# Shaping an antibody Fv against a Bacillota N-acetyltransferase

The target is an N-acetyltransferase from Bacillota, or possibly one domain of it: MEFIHEENRVYIKDEQGELLAEITFPKETDHVCIDHTWVSEKLQGQGIASKLVQEVLKQCKAENLKIRATCSYAKTWFEKHPKEQNWYL

The starting Fv, with VH and VL each numbered sequentially: VH: EVQLVESGGGLVQPKGSLKLSCAASGFTFSDYSMNWVRQAPGKGLEWVARILSKKHSYATYYADSVKDRFTISRDDSQSMLYLQMNNLKTEDTAMYYCVRKNKGTGYYDYENYFEYWGQGTLVTVSA VL: DIQMTQSTSSLSASLGDRVTISCRASQDIDFMLNWYQQKPDGTVKVLIYYADSLHSGVPSRFSGSGSGTDYSLTISNLEQEDIATYFCQQYLSYGWTFGGGTKLEIK

Predicted starting complex, target first:
Amino acid sequence: MEFIHEENRVYIKDEQGELLAEITFPKETDHVCIDHTWVSEKLQGQGIASKLVQEVLKQCKAENLKIRATCSYAKTWFEKHPKEQNWYL
Amino acid sequence: EVQLVESGGGLVQPKGSLKLSCAASGFTFSDYSMNWVRQAPGKGLEWVARILSKKHSYATYYADSVKDRFTISRDDSQSMLYLQMNNLKTEDTAMYYCVRKNKGTGYYDYENYFEYWGQGTLVTVSA
Amino acid sequence: DIQMTQSTSSLSASLGDRVTISCRASQDIDFMLNWYQQKPDGTVKVLIYYADSLHSGVPSRFSGSGSGTDYSLTISNLEQEDIATYFCQQYLSYGWTFGGGTKLEIK
Repeated sequence: MEFIHEENRVYIKDEQGELLAEITFPKETDHVCIDHTWVSEKLQGQGIASKLVQEVLKQCKAENLKIRATCSYAKTWFEKHPKEQNWYL
Repeated sequence: EVQLVESGGGLVQPKGSLKLSCAASGFTFSDYSMNWVRQAPGKGLEWVARILSKKHSYATYYADSVKDRFTISRDDSQSMLYLQMNNLKTEDTAMYYCVRKNKGTGYYDYENYFEYWGQGTLVTVSA
Repeated sequence: DIQMTQSTSSLSASLGDRVTISCRASQDIDFMLNWYQQKPDGTVKVLIYYADSLHSGVPSRFSGSGSGTDYSLTISNLEQEDIATYFCQQYLSYGWTFGGGTKLEIK
């Protein structure tokens, strides 16, 4: 299963081009904001939402950008991963 | 009130076939993915099969232990879930539960649990 | 498949006790763990999802904790109605495997 990366979006499509999962993280002045995380029921129980946040984190670390979130999944994710808190606003 | 009532269990010989049914009521059946979970006597629980709603084209998923032998299906007009079991083995002996997964809230990895369970129907595979 | 191990298959405790039931995954499951209660009559209910989130209507004496590969269910102030078998379940990976269960009995 392959993540497709755009500047402020990471997503997955199936072989028919149907969207299966996505995360969006618009850039604000000196950070990004994760504002949407979605995983299709077809991918349930495969850890995809967590992997999406990790992909954003990888990209932000490479660009030296901090992360905030309005999406409740992403907020909960950072609460449960304290070793990544220095990247989270 | 949510109700799930299984039927069709019984005694069957190895290599035989059996079809289980589950009558659902008290909720909009067509909105939910549905599952079968089994429990061998004196053992733990094992997920068997899942069928998604019409929105997801009734996609089906199977445990490796039953793949190619079992077929899950549903009839939304009658609010019925089915499990066709072919080429049965003694290790398929179990109580079979009809199970409704929680309705997704957009956080499928966050909330993915078996919310409502029927009382079960017993399948015994014995020579 | 991710294997889930509940090393204690049977546990006895007194009313009012604090009881902890352990569950270990064969790999890091990133909090994607549920706890279920199976009563002696066979009735099954979900208690905890996402390692530590209490399902609606479940008494607050139940709590979940843990991370990585090691998780626990705690029952404070044990009551007679808590006699049951408790199962953990991972949902990180396809297969959604359950632990073998821990049967809780009152002394």

Every structure and every effect on binding described here comes from computation rather than experiment.

## The CDR loops around target Glu41 and Lys80

Step 1 puts tryptophan in place of VL Tyr50, in CDR-L2, and predicted binding is essentially unchanged. Tyrosine rests against the target's helical residues Thr76 and Lys80. The larger indole keeps those contacts and reaches target Tyr73, while its backbone forms a hydrogen bond to Lys80. Either aromatic ring seems to suit this surface, and the starting design remains the baseline, the best design so far, on which the next mutation is made.

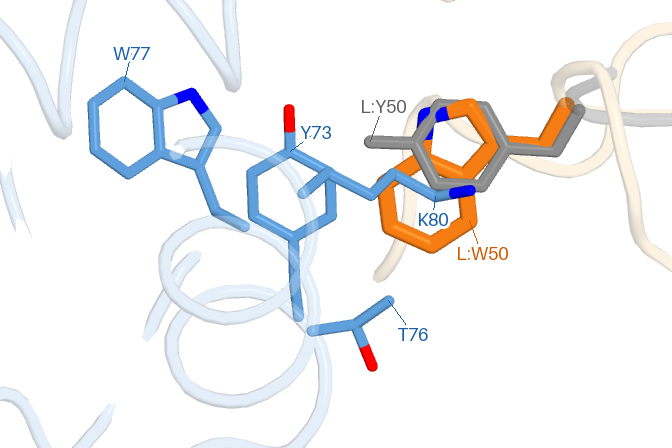
Tryptophan (orange, new) in place of VL Tyr50 (gray, old), with target Tyr73, Thr76, Trp77 and Lys80 in blue. Each close-up shows one of several predicted models, with close polar atoms joined by dashes; the text goes by what most predictions agree on, which may be fewer bonds.

Step 2 combines phenylalanine in place of VH Tyr108, in CDR-H3, with tyrosine in place of VL Asp52, in CDR-L2. The variant is predicted to bind far worse and is dropped. In the baseline, VH Tyr108 only grazes target Trp38, Val39 and Gln44, whereas VL Asp52 forms a salt bridge with target Lys80. Losing that charge pair is a plausible cause, but the variant cannot be placed reliably on the target, and neither mutation is tested alone.

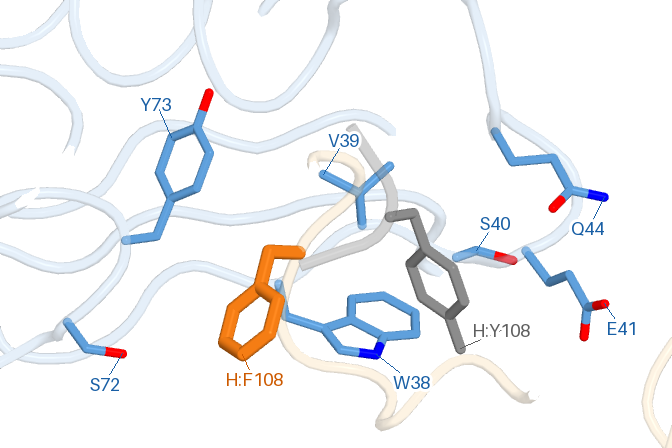
Phenylalanine in place of VH Tyr108, overlaid on the baseline pose near target Trp38, Val39, Gln44 and Tyr73.

Step 3 pairs leucine in place of VH Arg50, in CDR-H2, with methionine in place of VH Asp109, in CDR-H3. Expected binding stays about level, so the baseline stands. The arginine lightly brushes target Gln44, and the aspartate hydrogen-bonds to the backbone of target Gly47, Ile48 and Ala49. Neither replacement makes a lasting contact, and VH Leu52 loses touch with target Glu41. The aspartate's bonds may be worth little overall, perhaps because a carboxylate must shed water to form them.

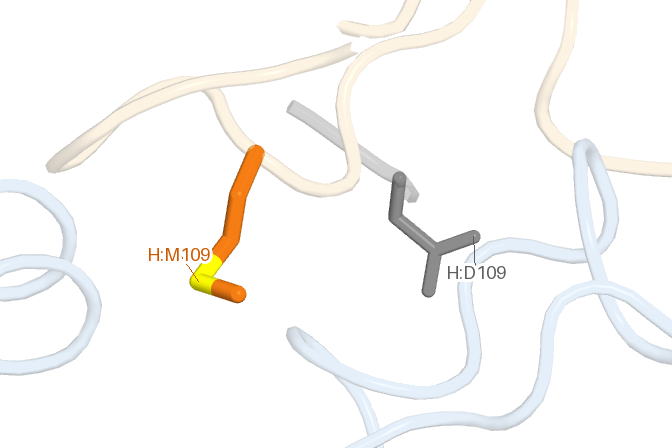
Methionine in place of VH Asp109, with the old binder overlaid on the new pose and no target residue close enough to draw.

With lysine in place of VH Leu52, in CDR-H2, step 4 is expected to give a much weaker binder, and leucine is kept. Leucine lies against target Glu41 and Lys42. A lysine might pair with the glutamate, but it would also bring a positive charge toward Lys42 and give up a compact hydrophobic surface. That explanation is tentative, since the variant yields no dependable binding pose.

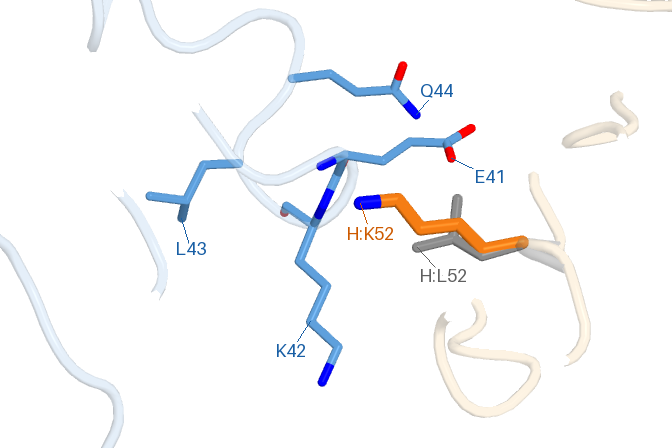
Lysine in place of VH Leu52, overlaid on the baseline pose beside target Glu41, Lys42, Leu43 and Gln44.

Step 5 tries tryptophan in place of VL Phe31, in CDR-L1, and the modelled interface neither improves nor deteriorates. Phenylalanine leans on target Lys80 and His81. Tryptophan stays against Lys80 and hydrogen-bonds to its backbone, but gives up His81. The exchange appears to be even, and phenylalanine stays.

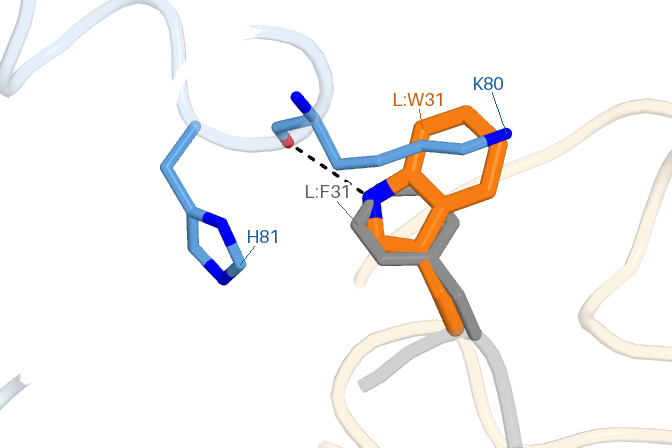
Tryptophan in place of VL Phe31, beside target Lys80 and His81.

## The middle of CDR-H3

Step 6 introduces valine in place of VH Tyr108, with no appreciable effect on predicted binding. The tyrosine's glancing contacts give way to closer packing against target Thr37 and Tyr73. A small branched side chain apparently serves as well as the aromatic ring, and the baseline is unchanged.

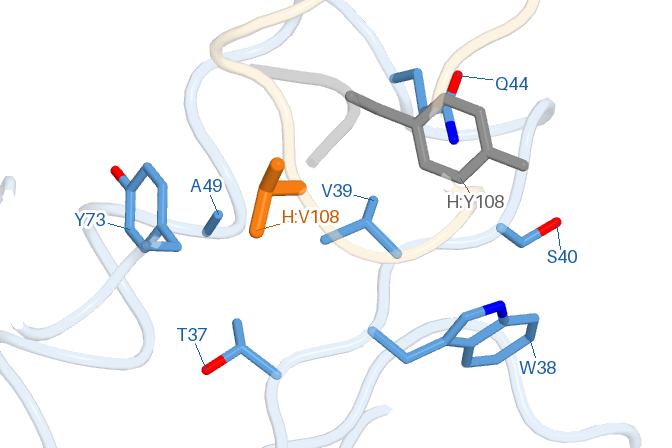
Valine in place of VH Tyr108, with target residues including Thr37, Trp38, Val39 and Tyr73.

Leucine in place of VH Tyr108, in step 7, is also predicted to bind about as well as the baseline and is not adopted. It settles against target Tyr73. Tolerance of both aliphatic residues suggests that the VL Asp52 mutation is the costly part of step 2, although it does not prove this.

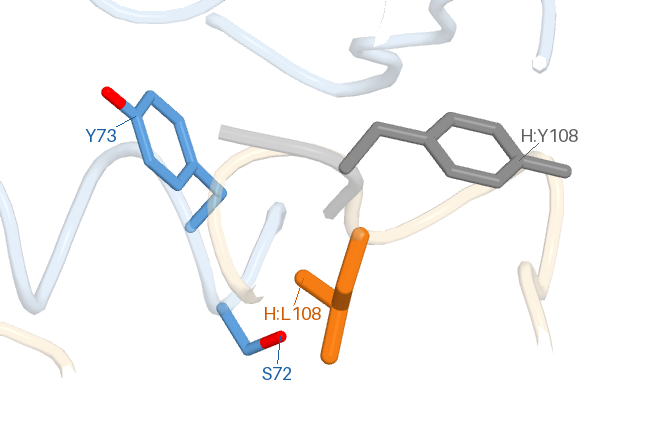
Leucine in place of VH Tyr108, with the old binder overlaid on the new pose near target Ser72 and Tyr73.

Step 8 sets aspartate in place of VH Tyr107, and expected binding holds steady. Tyrosine has no persistent partner on the target, and aspartate merely skims target Trp38 and Gln44. So loose an engagement probably explains why a large change in size and charge matters little. The baseline keeps its tyrosine.

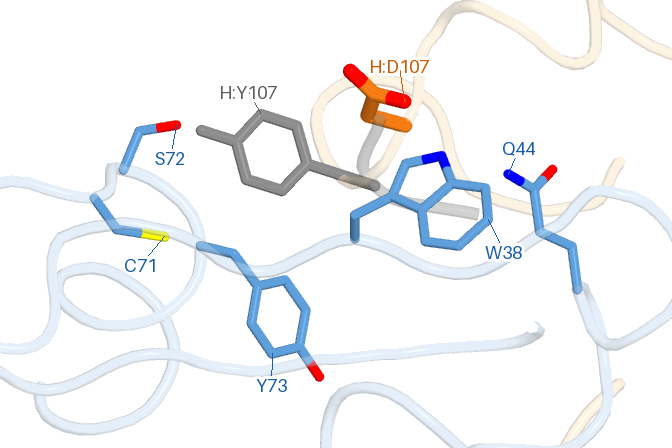
Aspartate in place of VH Tyr107, with target Trp38, Gln44, Cys71, Ser72 and Tyr73.

## VL beside target Gly47 and Ser50

In step 9, tryptophan in place of VL Asp30, in CDR-L1, is predicted to weaken binding greatly and is discarded. Aspartate hydrogen-bonds to target Ser50 and His81, a polar setting that suits a short carboxylate. A bulky indole cannot accept hydrogen bonds in the same way and may crowd the site. This is an inference from the old contacts, because the variant's position on the target is uncertain.

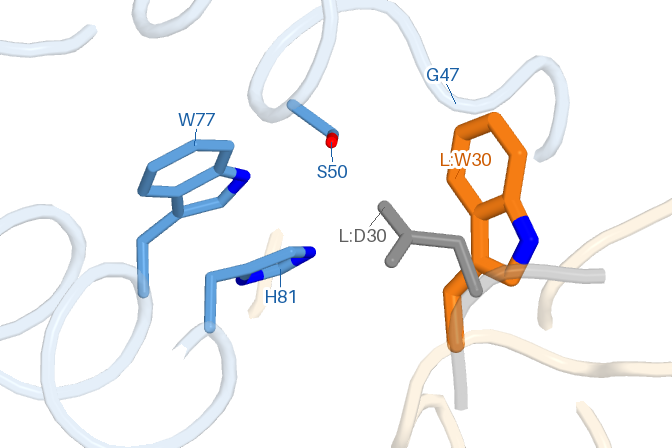
Tryptophan in place of VL Asp30, with target Gly47, Ser50, Trp77 and His81.

Step 10 uses isoleucine in place of VL Tyr91, in CDR-L3, and predicted binding is much the same. Both side chains make only marginal contact with target Gly45 and Gln46. Elsewhere, target Gly47 loses its backbone hydrogen bond with VH Asp109 and its contact with VL Met32, which suggests that those interactions are dispensable. The mutation is not carried forward.

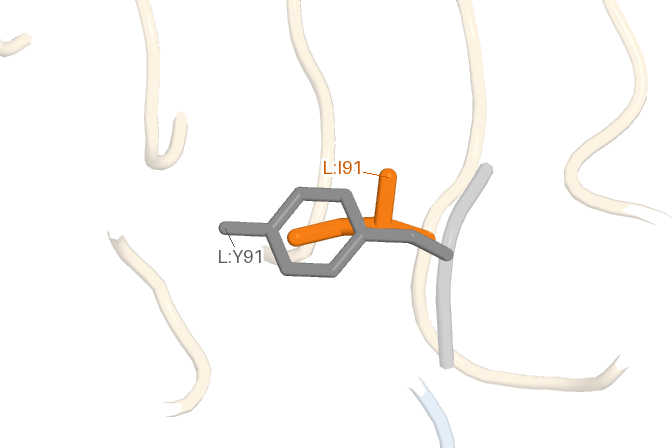
Isoleucine in place of VL Tyr91, with no target residue near enough to be shown.

## VH and VL along the target from Trp38 to Gly47

Step 11 puts asparagine in place of VH Lys101, in CDR-H3, and the modelled interface deteriorates. Lysine hydrogen-bonds to target Gln44, while the shorter, neutral asparagine finds no stable partner. VH Leu52 also loses its contact with target Glu41. New contacts, from the VH Gly106 backbone to target Trp38 and from VH Asp109 to target Val39, evidently do not compensate. Lysine's reach, and perhaps its charge, seems to matter, and it is retained.

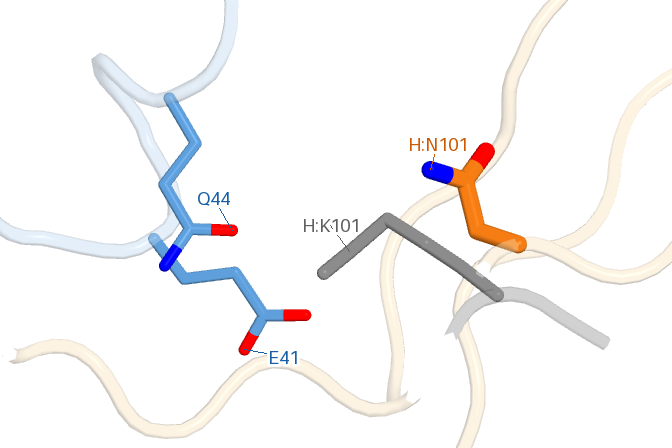
Asparagine in place of VH Lys101, with target Glu41 and Gln44.

Step 12 introduces tyrosine in place of VH Gly104, in CDR-H3. This design is predicted to bind better and becomes the baseline. Glycine, lacking a side chain, has no consistent contact with the target. Tyrosine lies against target Ser40, Glu41 and Gln44, and hydrogen-bonds to Trp38 and to the backbone of Val39 and Glu41. A broad ring with a polar tip seems well matched to this end of a target strand, where it can both cover surface and reach backbone groups. The gain comes even though VH Asp109 lets go of target Gly47.

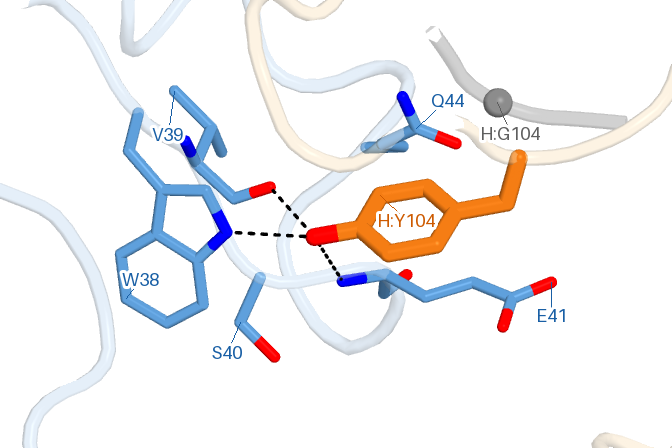
Tyrosine in place of VH Gly104, among target Trp38, Val39, Ser40, Glu41 and Gln44.

Asparagine in place of VL Leu92, in CDR-L3, is the mutation of step 13. It is predicted to strengthen binding and joins the baseline. Both residues make the same main-chain hydrogen bond with the backbone of target Gly47, and the new contact appears elsewhere, where framework residue VH Tyr61 settles against target Lys42. Asparagine may favor a slightly different loop shape, but the local contacts do not explain the gain.

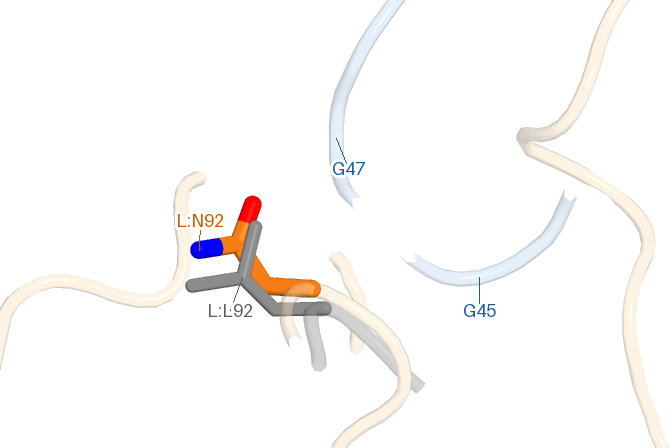
Asparagine in place of VL Leu92, beside target Gly45 and Gly47.

Step 14 combines aspartate in place of VH His56, in CDR-H2, with alanine in place of VH Asp109. The result is expected to be a stronger binder, and both mutations enter the baseline. Histidine hydrogen-bonds to target Glu41 and lies against it and Lys42. Aspartate keeps the Lys42 contact but brings a like charge near Glu41, which nevertheless gains salt bridges with VH Lys55 and VH Lys101.

At VH 109, alanine trades contact with target Gln44 and a hydrogen bond to the Ile48 backbone for packing against target Tyr73. VH Tyr104 also adjusts, pressing against target Val39 while losing its Ser40 contact and its hydrogen bonds to Trp38 and the Glu41 backbone. The new salt bridges plausibly outweigh the repulsion and these losses, but neither mutation can be credited alone.

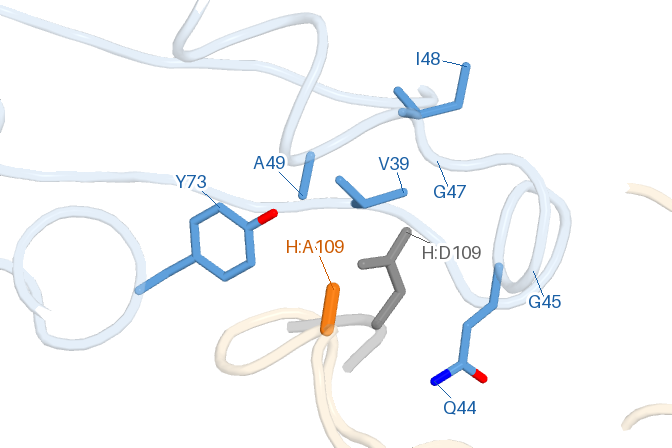
Alanine in place of VH Asp109, with target residues including Gln44, Gly47, Ile48 and Tyr73.

Step 15 tries arginine in place of VL Ser93, in CDR-L3. The variant is predicted to bind worse, so serine stays. The serine's main chain hydrogen-bonds to that of target Gly45. Arginine loses this bond and carries a positive charge close to target Lys51. The VH Lys55 salt bridge to target Glu41 also disappears, as do the VH Tyr61 packing against Lys42 and the VH Lys101 hydrogen bond to Gln44. Repulsion or bulk in VL may therefore shift the whole Fv.

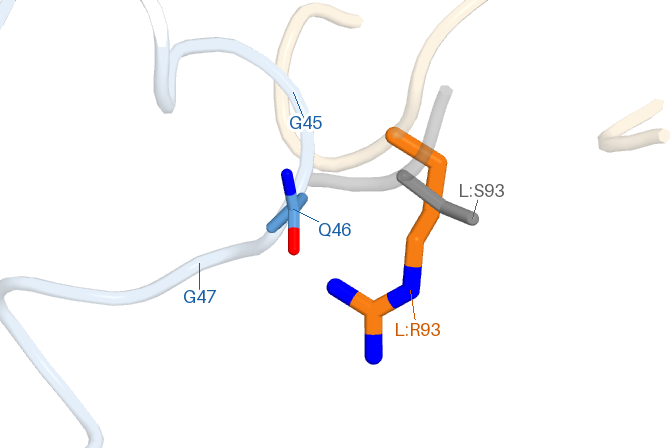
Arginine in place of VL Ser93, beside target Gly45, Gln46 and Gly47.

## The whole interface

The best design is that of step 14, carrying VH Asp56, VH Tyr104, VH Ala109 and VL Asn92. It is predicted to bind far better than the starting Fv, and its interface is modelled with confidence.

Its sequence: VH: EVQLVESGGGLVQPKGSLKLSCAASGFTFSDYSMNWVRQAPGKGLEWVARILSKKDSYATYYADSVKDRFTISRDDSQSMLYLQMNNLKTEDTAMYYCVRKNKYTGYYAYENYFEYWGQGTLVTVSA VL: DIQMTQSTSSLSASLGDRVTISCRASQDIDFMLNWYQQKPDGTVKVLIYYADSLHSGVPSRFSGSGSGTDYSLTISNLEQEDIATYFCQQYNSYGWTFGGGTKLEIK

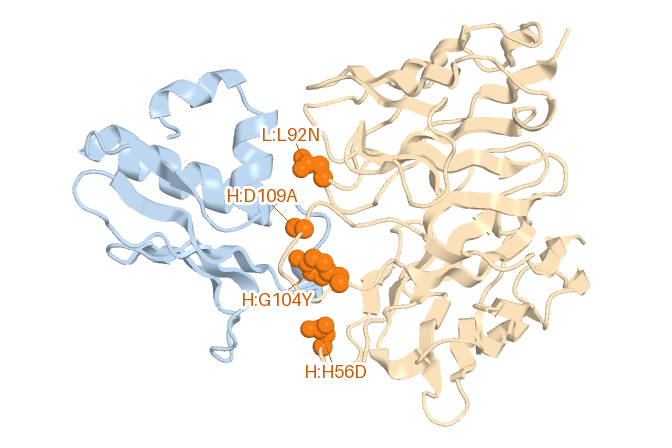
The final complex, with the target pale blue, the binder pale orange and side chains that differ from the start as orange spheres.

Around target Glu41, Lys42 and Gln44, the predictions favor long, positive side chains at VH 55 and VH 101, a hydrophobic leucine at VH 52, and a tyrosine at VH 104 that reaches the target's Val39 backbone. Aspartate at VH 56 and alanine at VH 109 are supported only as a pair.

The target's Gly45 to Gly47 loop is held largely through its backbone, by VL Asn92, a small serine at VL 93, and VL Trp96. Near target Lys80 and His81, the favored arrangement has aspartates at VL 30 and VL 52 and aromatic rings at VL 31 and VL 50, where enlarging the ring brings no predicted gain. VH 107 and VH 108 tolerate change in the starting design, but both tyrosines engage the target in the final one, so that freedom may not persist.

The predictions argue against lysine at VH 52, a short neutral residue at VH 101, a bulky ring at VL 30, arginine at VL 93 near target Lys51 and, less certainly, giving up the VL Asp52 salt bridge.